# Supplementary Note: Single-Residue Swaps in an Antibody Fv Directed at a DUF732 Domain-Containing Protein

## Target and site

The target was a DUF732 domain-containing protein from *Mycobacterium talmoniae*; the sequence used may represent one domain of it.

Target sequence: MRLANLLAPLVGLGVTLASPAHATGPTDTEFLHTLDQAQITYTSPDAAISYAQRVCQALDDDKPDKDILSLMISDNPTLLEWQAGAFLGASVAAYCPQHNR

The site combined helical and loop surfaces. The helices contributed Thr34, Gln37, Ala38, Leu59, Asp65, Leu69, Trp82, Gln83, Gly85, Ala86, Leu88, Gly89, Val92 and His99, and the loops Gln39, Thr78, Leu80, Asn100 and Arg101. It was thus a largely greasy surface centred on Trp82 and Leu80, with polar groups and a few charges around it.

All structures and binding outcomes described here were predicted computationally; none was measured.

## Starting design

The binder was an antibody Fv with a heavy chain (HC) and a light chain (LC), each numbered sequentially from its first residue.

Starting Fv, VH then VL: VH: EVQLQESGPSLVKPSQTLSLTCSVTGDSNPAGFRSWIRKFPGNKLEYMGYIFVRGIKWYHPSLKSRISITRDTSKNQHYLQLSSVTTEDTATYYCANLPGEYWGEGTLVTVSA VL: DIVLTQSPATLSVTPGDSVSLSCRASQSVRSILHWYQQKSHESPRLLIKYATQPGSGIPSRFSGSGSGTDFTLSINSVETEDFGMYFCQQEYSSPFTFGGGTKLEIK

The predicted pose of the binder on its target:
């Protein structure tokens, strides 16, 4: 299974990179590993990471989780609902832990 | 190393609420999926439900009226409450992640008068 | 609900034998099927994820194959520590379901 359009932009201004300032060990590698475990495919590591940062921006803009998940599935129609949730959770853990709750 | 551990009572009376805690240590991703699975006598496994970041959750339809899964991310814990238990809820209860790469040791809960 | 039917229910073998365990889904789960081992008094251990991918630290004698509805776990040269229960699980469609298990026991 592949995500054809993972990079499709979420609505809003350009992405501000919100990487964790001091990721212990390879934060990007851990993020991508979580995607691989969930069988989420991406066109490149940078594309997946950029999309995750846009997810974080959408959360900064108070976009509801349901809307973010719906956009992910709309952009990637073969993505299962739990896989979209896995992408959201991985994005938060890696790049915007202030949105953990 | 990620470790999960269930805690709670081993004996619960019918009609009461079963309450379990899963404590997670060593996890660099405390916001990930957290789930509960149970194993009945006779080796039948049932996926009860999961909770995810920001309160996203799913419950097995047969349990939906009786189950609650919650979490406290600051403690890296998640919780199971199963109300109105009967002897048919006697099982070993496991907490795990999703996909299930890490599992707790399991705790046997017996529902008996 | 997607029913996973494992066969045989019990498989009696001598250490050193090579064996195959079957899991059949009532409808396609694509490749979103996992295999677990559970020995007596232990929690489940992920052996194979997504039909073919070994879990972390899993010996190379374990391998998985299949897609869609028919899946196989293969154990080349069974060792004494391999005896126990084996379960398949699908995570393609809610509710997520497990097979009934195959018991691997010494002959």
């Amino acid at each position: 299974m592949r995500l054809a359009n993972l990079l499709a932009p979420l609505v809003g201004l350009g992405v501000t990179l919100a990487s964790p300032a001091h990721a212990t060990g390879p934060t990007d590698t851990e993020f991508l590993h979580t995607l691989d475990q969930a069988q989420i495919t991406y066109t490149s590591p940078d594309a997946a990471i950029s999309y995750a940062q846009r997810v974080c921006q959408a959360l900064d803009d108070d976009k509801p989780d349901k809307d973010i998940l719906s956009l992910m599935i709309s952009d990637n129609p073969t993505l299962l609902e739990w896989q979209a949730g896995a992408f959201l959770g991985a994005s938060v853990a890696a790049y915007c832990p202030q949105h953990n709750r | 190393e990620v470790q999960l551990q269930e805690s709670g009572p081993s004996l619960v009376k019918p009609s009461q609420t079963l309450s379990l805690t899963c404590s997670v240590t060593g996890d660099s991703n405390p916001a990930g999926f957290r789930s509960w699975i149970r194993k009945f006598p006779g080796n039948k496994l049932e996926y009860m439900g999961y909770i995810f970041v920001r309160g996203i959750k799913w419950y097995h339809p047969s349990l939906k009226s009786r189950i609650s899964i919650t979490r406290d991310t600051s403690k890296n814990q998640h919780y199971l409450q199963l109300s109105s238990v009967t002897t048919e809820d006697t099982a070993t209860y496991y907490c795990a992640n999703l996909p299930g790469e890490y599992w707790g040791e399991g705790t046997l809960v017996t529902v008996s008068a | 609900d997607i029913v996973l039917t494992q066969s045989p229910a019990t498989l009696s073998v001598t250490p050193g034998d090579s064996v195959s365990l079957s899991c059949r889904a009532s409808q396609s789960v694509r490749s979103i099927l996992h295999w677990y081992q559970q020995k007596s008094h232990e929690s489940p251990r992920l052996l194979i994820k997504y039909a073919t991918q070994p879990g972390s630290g899993i010996p190379s004698r374990f391998s998985g194959s299949g897609s869609g509805t028919d899946f196989t776990l293969s154990i080349n040269s069974v060792e004494t520590e391999d005896f126990g229960m084996y379960f398949c699980q699908q995570e393609y469609s809610s509710p997520f379901t497990f097979g009934g298990g195959t018991k691997l026991e010494i002959k």

In the starting model, HC Phe33 and HC Phe52 lay against target Gly85 and Ala86, while HC Arg54 formed a salt bridge with target Asp65 despite the nearby like charge of target Arg101. On the light chain, Ile32 and Tyr92 covered target Leu80, Phe96 met target Trp82, and Tyr50 hydrogen-bonded to the target backbone at Gln37 and Ala38. Each swap below was made on the best design at that point, called the baseline.

## Trial 1: LC Glu91Ser

Glu91, in CDR-L3, was replaced by serine. LC Glu91Ser was predicted to render the binder far more potent at binding the target than the baseline, and it was carried forward. The backbone of residue 91 hydrogen-bonded to target Trp82 both before and after, so the swap kept that link while removing a negatively charged side chain. A plausible inference is that the charge was poorly placed beside an aromatic residue. Small changes on the heavy chain, including a lost backbone hydrogen bond from Arg54 to target Arg101, do not account for the gain.

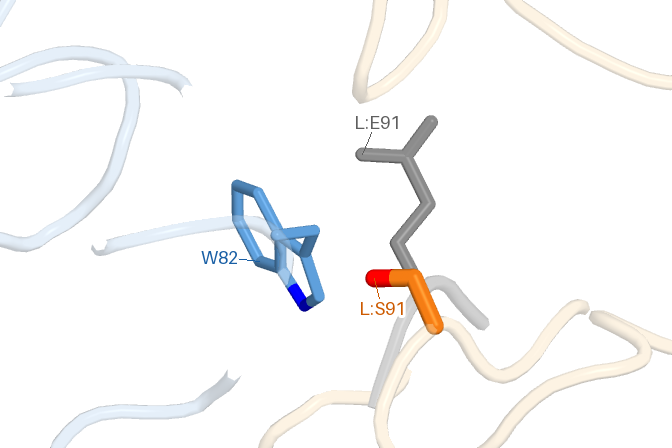
Close-up of LC Glu91Ser near target Trp82, with the old side chain in gray, the new one in orange and the target residue in blue. These views use one predicted model apiece and draw its polar contacts as dashes; the text goes by what most predictions agree on, which may be fewer bonds.

## Trial 2: LC Tyr92Asp

Tyr92, also in CDR-L3, was replaced by aspartate. Predicted annotation for LC Tyr92Asp: strongly affinity-reducing. The baseline was kept. Tyr92 had rested its ring against target Leu80; Asp92 made only slight contact there. A small, charged side chain is a poor partner for an aliphatic one, which probably explains much of the loss. HC Ile56 gained a contact with target Leu88, while HC Ala31 lost one with target Gly89.

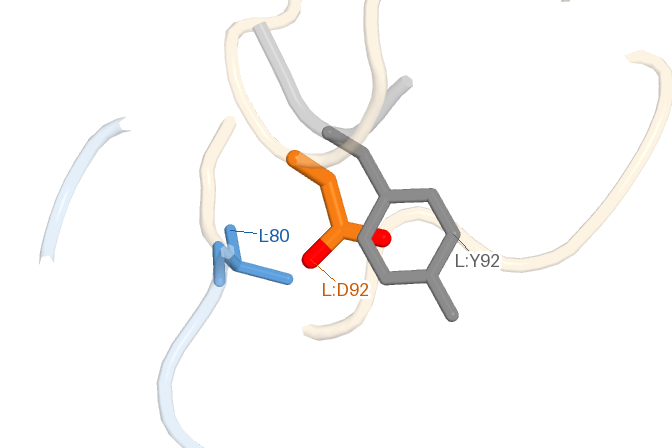
Close-up of LC Tyr92Asp near target Leu80.

## Trial 3: LC Tyr92Trp

The same tyrosine was replaced by tryptophan. Of the two, the better predicted binder of the target was the baseline, by a wide margin, and it stayed in place. Tyr92 covered target Leu80, but the tryptophan variant was not modelled reliably enough for its contacts to be read. Tryptophan is aromatic like tyrosine but bulkier, so limited room is one possible reason; the contacts cannot confirm it.

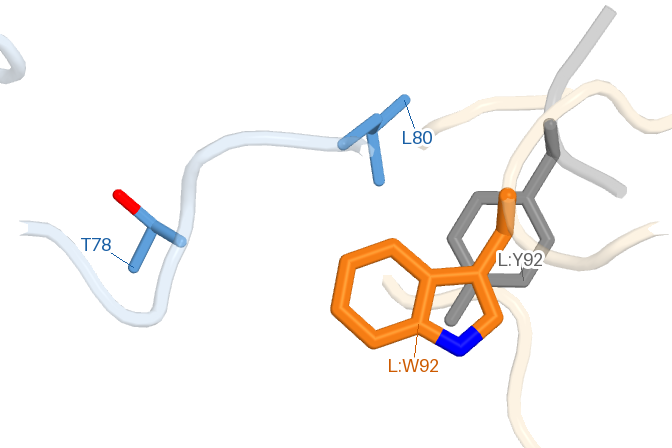
Close-up of LC Tyr92Trp near target Thr78 and Leu80.

## Trial 4: LC Arg30Leu

Arg30, in CDR-L1, was replaced by leucine. LC Arg30Leu was predicted to render the binder far less potent at binding the target than the baseline, which was retained. The arginine side chain had hydrogen-bonded to the target backbone at Thr78. Leucine cannot form such a bond, and its loss may have contributed. The variant's placement was too uncertain to show what replaced it.

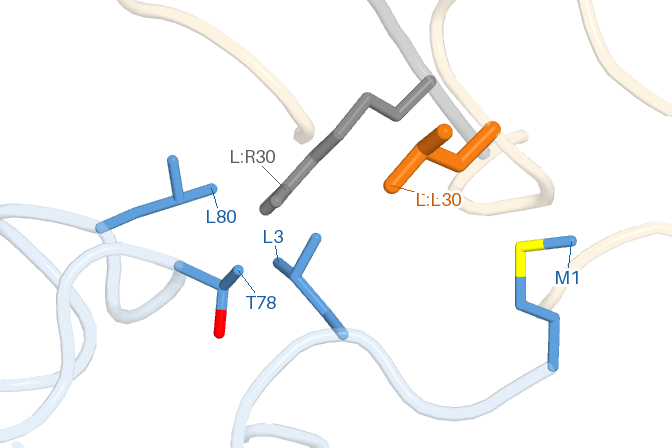
Close-up of LC Arg30Leu near target Met1, Leu3, Thr78 and Leu80.

## Trial 5: HC Phe52Gln

Phe52, in CDR-H2, was replaced by glutamine. Predicted annotation for HC Phe52Gln: affinity-enhancing, by a plain margin. The swap joined LC Glu91Ser in the baseline. Phe52 had only lain against target Gly85. Gln52 kept that contact and added a side-chain hydrogen bond to the target backbone at Trp82, a bond phenylalanine cannot make. This polar link is a reasonable explanation for the gain, although HC Val53 lost its contact with target Asn100.

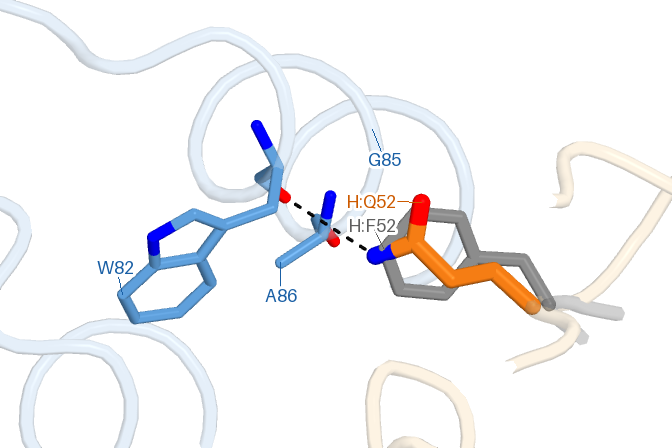
Close-up of HC Phe52Gln near target Trp82, Gly85 and Ala86.

## Trial 6: HC Gln52Thr

The newly installed Gln52 was replaced by threonine. Of the two, the better predicted binder of the target was the baseline, by a wide margin, and Gln52 was kept. Thr52 held no lasting contact with the target, losing both the hydrogen bond to the Trp82 backbone and the contact with Gly85. Threonine is also polar but shorter, so reach may have mattered here. HC Phe33 moved against target Gly85, which evidently did not compensate in the prediction.

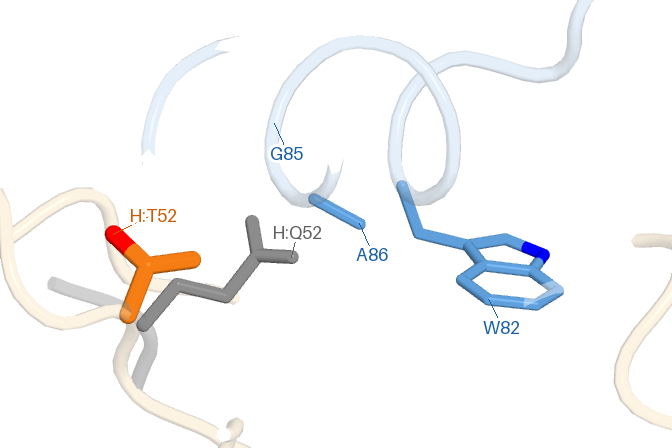
Close-up of HC Gln52Thr near target Trp82, Gly85 and Ala86.

## Trial 7: HC Glu101Arg

Glu101, in CDR-H3, was replaced by arginine. HC Glu101Arg was predicted to render the binder far less potent at binding the target than the baseline, which did not change. Both side chains had only marginal contact with target Gln37, so the direct contacts do not explain the drop. Elsewhere, LC Tyr50 lost its hydrogen bond to the target backbone at Gln37, and the bond from HC Gln52 shifted from the Trp82 backbone to that of Ala86. The reversal of charge may have disturbed this region.

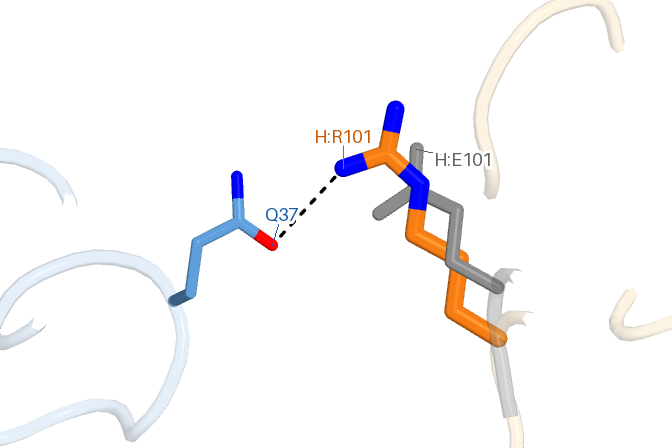
Close-up of HC Glu101Arg near target Gln37.

## Trial 8: HC Pro99Leu

Pro99, in CDR-H3, was replaced by leucine. Predicted annotation for HC Pro99Leu: affinity-neutral. The swap was not adopted. Proline and leucine alike sat at the fringe of the interface, just reaching target Gln37, which fits the lack of change. The model also lost the hydrogen bond from HC Gln52 to the Trp82 backbone and a contact between HC Ala31 and target Ala90; why this carried no predicted cost is unclear.

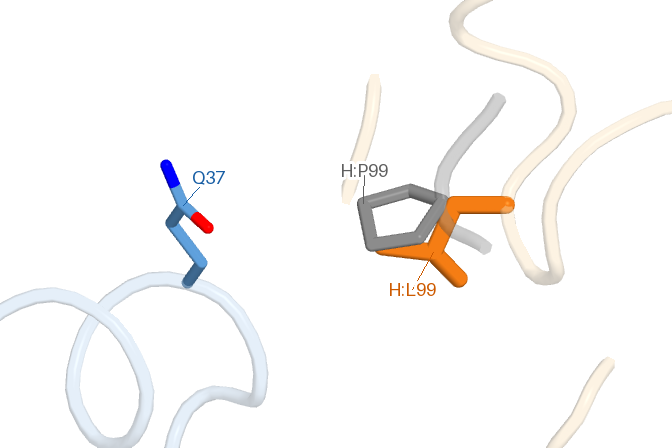
Close-up of HC Pro99Leu near target Gln37.

## Trial 9: HC Gly32Asp

Gly32, in CDR-H1, was replaced by aspartate. Of the two, the better predicted binder of the target was neither, and the baseline stood. Neither glycine nor aspartate maintained a contact with the target, so the added charge probably had little to act on. The hydrogen bond from HC Gln52 to the Trp82 backbone was absent from this model too, without a predicted penalty.

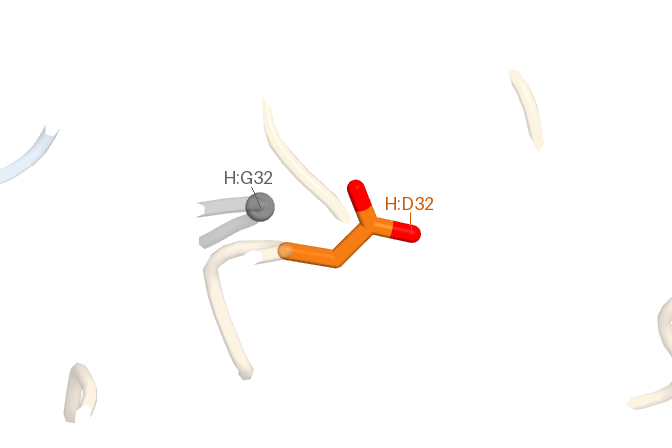
Close-up of HC Gly32Asp, with no target residue close enough to be drawn.

## Trial 10: LC Ile32Val

Ile32, in CDR-L1, was replaced by valine. LC Ile32Val was predicted to render the binder about as potent at binding the target as the baseline, so Ile32 remained. Both side chains rested against target Leu80. They are similar aliphatic groups differing slightly in size, and the modelled surface appeared indifferent to that difference.

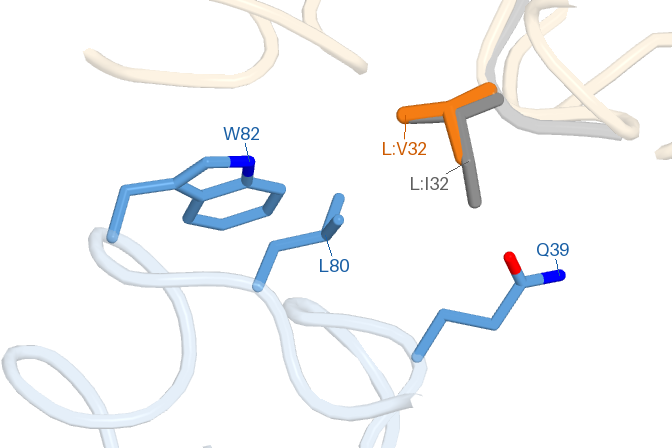
Close-up of LC Ile32Val near target Gln39, Leu80 and Trp82.

## Trial 11: LC Tyr92Phe

Tyr92 was replaced by phenylalanine, which removes only the hydroxyl group. Predicted annotation for LC Tyr92Phe: affinity-neutral. Tyr92 was kept. Either ring covered target Leu80, suggesting that the aromatic ring matters here and the hydroxyl contributes little.

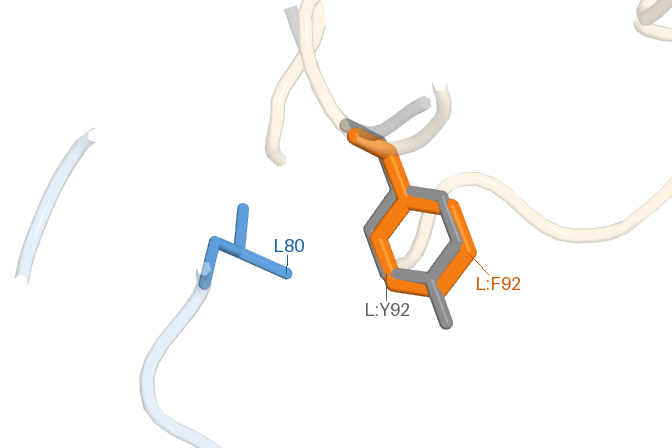
Close-up of LC Tyr92Phe near target Leu80.

## Trial 12: LC Arg30Val

Arg30 was replaced by valine. Of the two, the better predicted binder of the target was the baseline, by a plain margin, and the arginine stayed. The hydrogen bond from the Arg30 side chain to the target backbone at Thr78 disappeared, and Val30 established no lasting contact of its own. An aliphatic side chain cannot replace that bond, a likely reason for the loss. A new hydrogen bond between HC Glu101 and target Gln37 did not rescue the prediction.

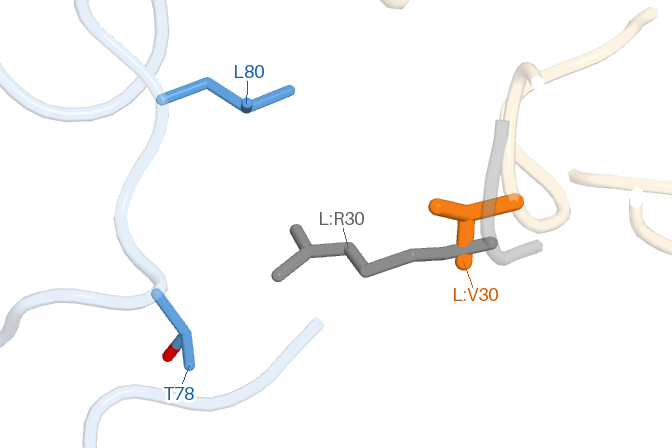
Close-up of LC Arg30Val near target Thr78 and Leu80.

## Trial 13: LC Tyr50Pro

Tyr50, in CDR-L2, was replaced by proline. LC Tyr50Pro was predicted to render the binder far less potent at binding the target than the baseline, which was left unaltered. Tyr50 had hydrogen-bonded to the target backbone at Gln37 and lain against Ala38, Gln39 and Trp82; Pro50 kept only the Gln39 contact. Proline has neither the hydroxyl nor the aromatic ring, so the loss of both is a plausible cause. HC Gln52 also lost its bond to the Trp82 backbone, while HC Glu101 gained one to Gln37 and LC Ser91 a contact with Trp82.

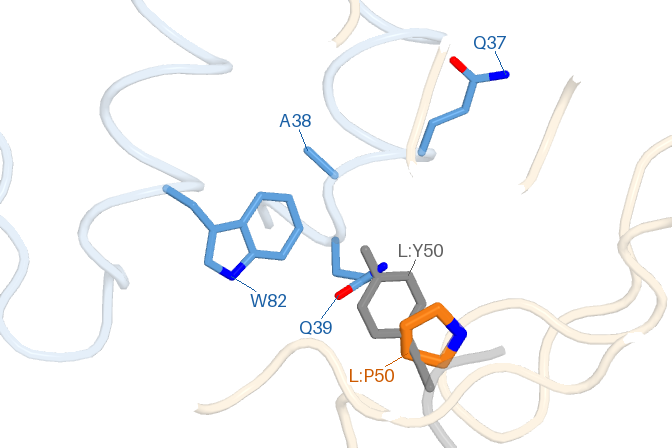
Close-up of LC Tyr50Pro near target Gln37, Ala38, Gln39 and Trp82.

## Trial 14: LC Tyr92Leu

Tyr92 was replaced by leucine. Predicted annotation for LC Tyr92Leu: strongly affinity-reducing. The tyrosine was retained. Leu92 still touched target Leu80, so a greasy contact alone was apparently not enough; the missing aromatic ring may be the difference. Neighbouring contacts also went: LC Ile32 with Leu80, LC Arg30 with the Thr78 backbone, and HC Gln52 with the Trp82 backbone.

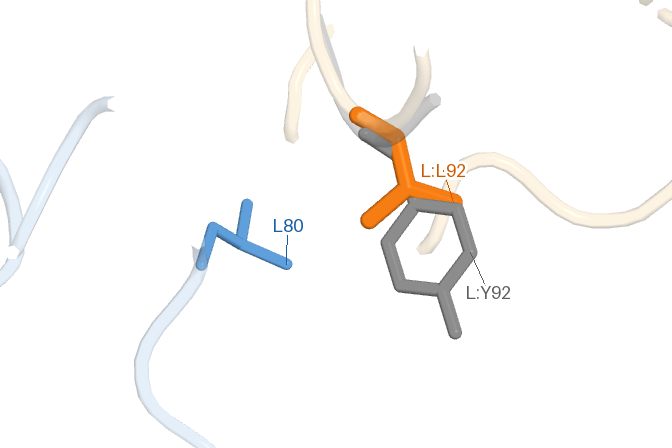
Close-up of LC Tyr92Leu near target Leu80.

## Trial 15: LC Ile32Phe

Ile32 was replaced by phenylalanine. Of the two, the better predicted binder of the target was the variant, by a plain margin, and it became the baseline. Ile32 had met target Leu80 alone, whereas Phe32 reached Gln39, Leu80, Trp82 and Gln83. A larger, aromatic side chain plausibly covers more of this greasy patch. LC Gln53 also gained a hydrogen bond to target Gln39.

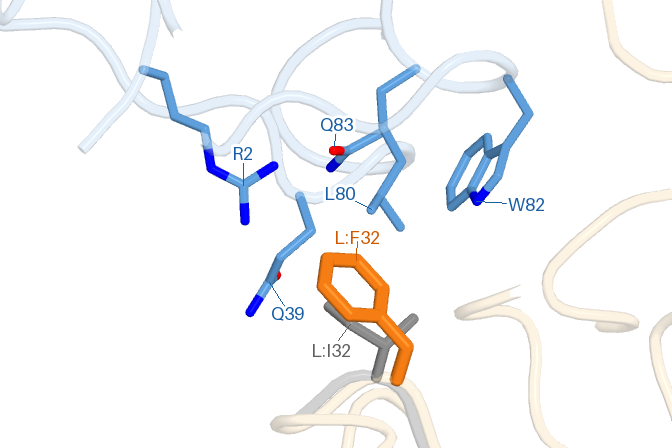
Close-up of LC Ile32Phe near target Arg2, Gln39, Leu80, Trp82 and Gln83.

## Trial 16: LC Phe96Ile

Phe96, in CDR-L3, was replaced by isoleucine. LC Phe96Ile was predicted to render the binder less potent at binding the target than the baseline, by a plain margin, and was set aside. Phe96 had lain against target Trp82, but Ile96 kept no lasting contact. Losing an aromatic partner for the tryptophan is the likeliest reason.

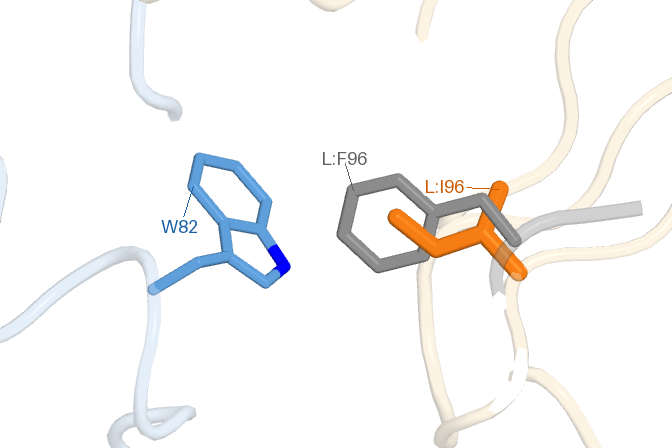
Close-up of LC Phe96Ile near target Trp82.

## Final design

The best design overall carried LC Glu91Ser/HC Phe52Gln/LC Ile32Phe and was predicted to bind far better than the starting Fv.

Final Fv, VH then VL: VH: EVQLQESGPSLVKPSQTLSLTCSVTGDSNPAGFRSWIRKFPGNKLEYMGYIQVRGIKWYHPSLKSRISITRDTSKNQHYLQLSSVTTEDTATYYCANLPGEYWGEGTLVTVSA VL: DIVLTQSPATLSVTPGDSVSLSCRASQSVRSFLHWYQQKSHESPRLLIKYATQPGSGIPSRFSGSGSGTDFTLSINSVETEDFGMYFCQQSYSSPFTFGGGTKLEIK

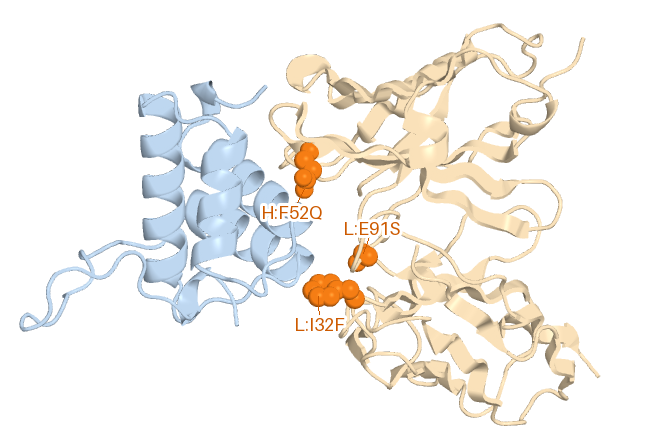
The whole final complex, with the target in pale blue, the binder in pale orange and the side chains that differ from the start shown as orange spheres.

## What this target wants from a binder

The predictions favor an aromatic light-chain surface over target Leu80 and Trp82. LC position 92 calls for a ring of moderate size: tyrosine and phenylalanine were equivalent, while tryptophan, leucine and aspartate all fared far worse. At LC 32, phenylalanine was preferred to isoleucine or valine, and at LC 96, phenylalanine to isoleucine. LC 50 favors tyrosine, which offers both a ring and a hydrogen bond, over proline.

Polar side chains are favored where they can meet the target backbone. LC Arg30 suited Thr78, and both aliphatic replacements lost ground. HC Gln52 outperformed phenylalanine and threonine, though its modelled bond to Trp82 vanished in two neutral trials, so that bond alone may not explain its advantage.

Charge needs care. Serine was strongly preferred to glutamate at LC 91, and arginine at HC 101 is best avoided, for reasons the contacts leave open. HC Arg54 kept its salt bridge with target Asp65 in the final model, but it was never varied, so its importance is untested. HC 99 and HC 32 tolerated the single swap tried at each, and appear to offer little leverage.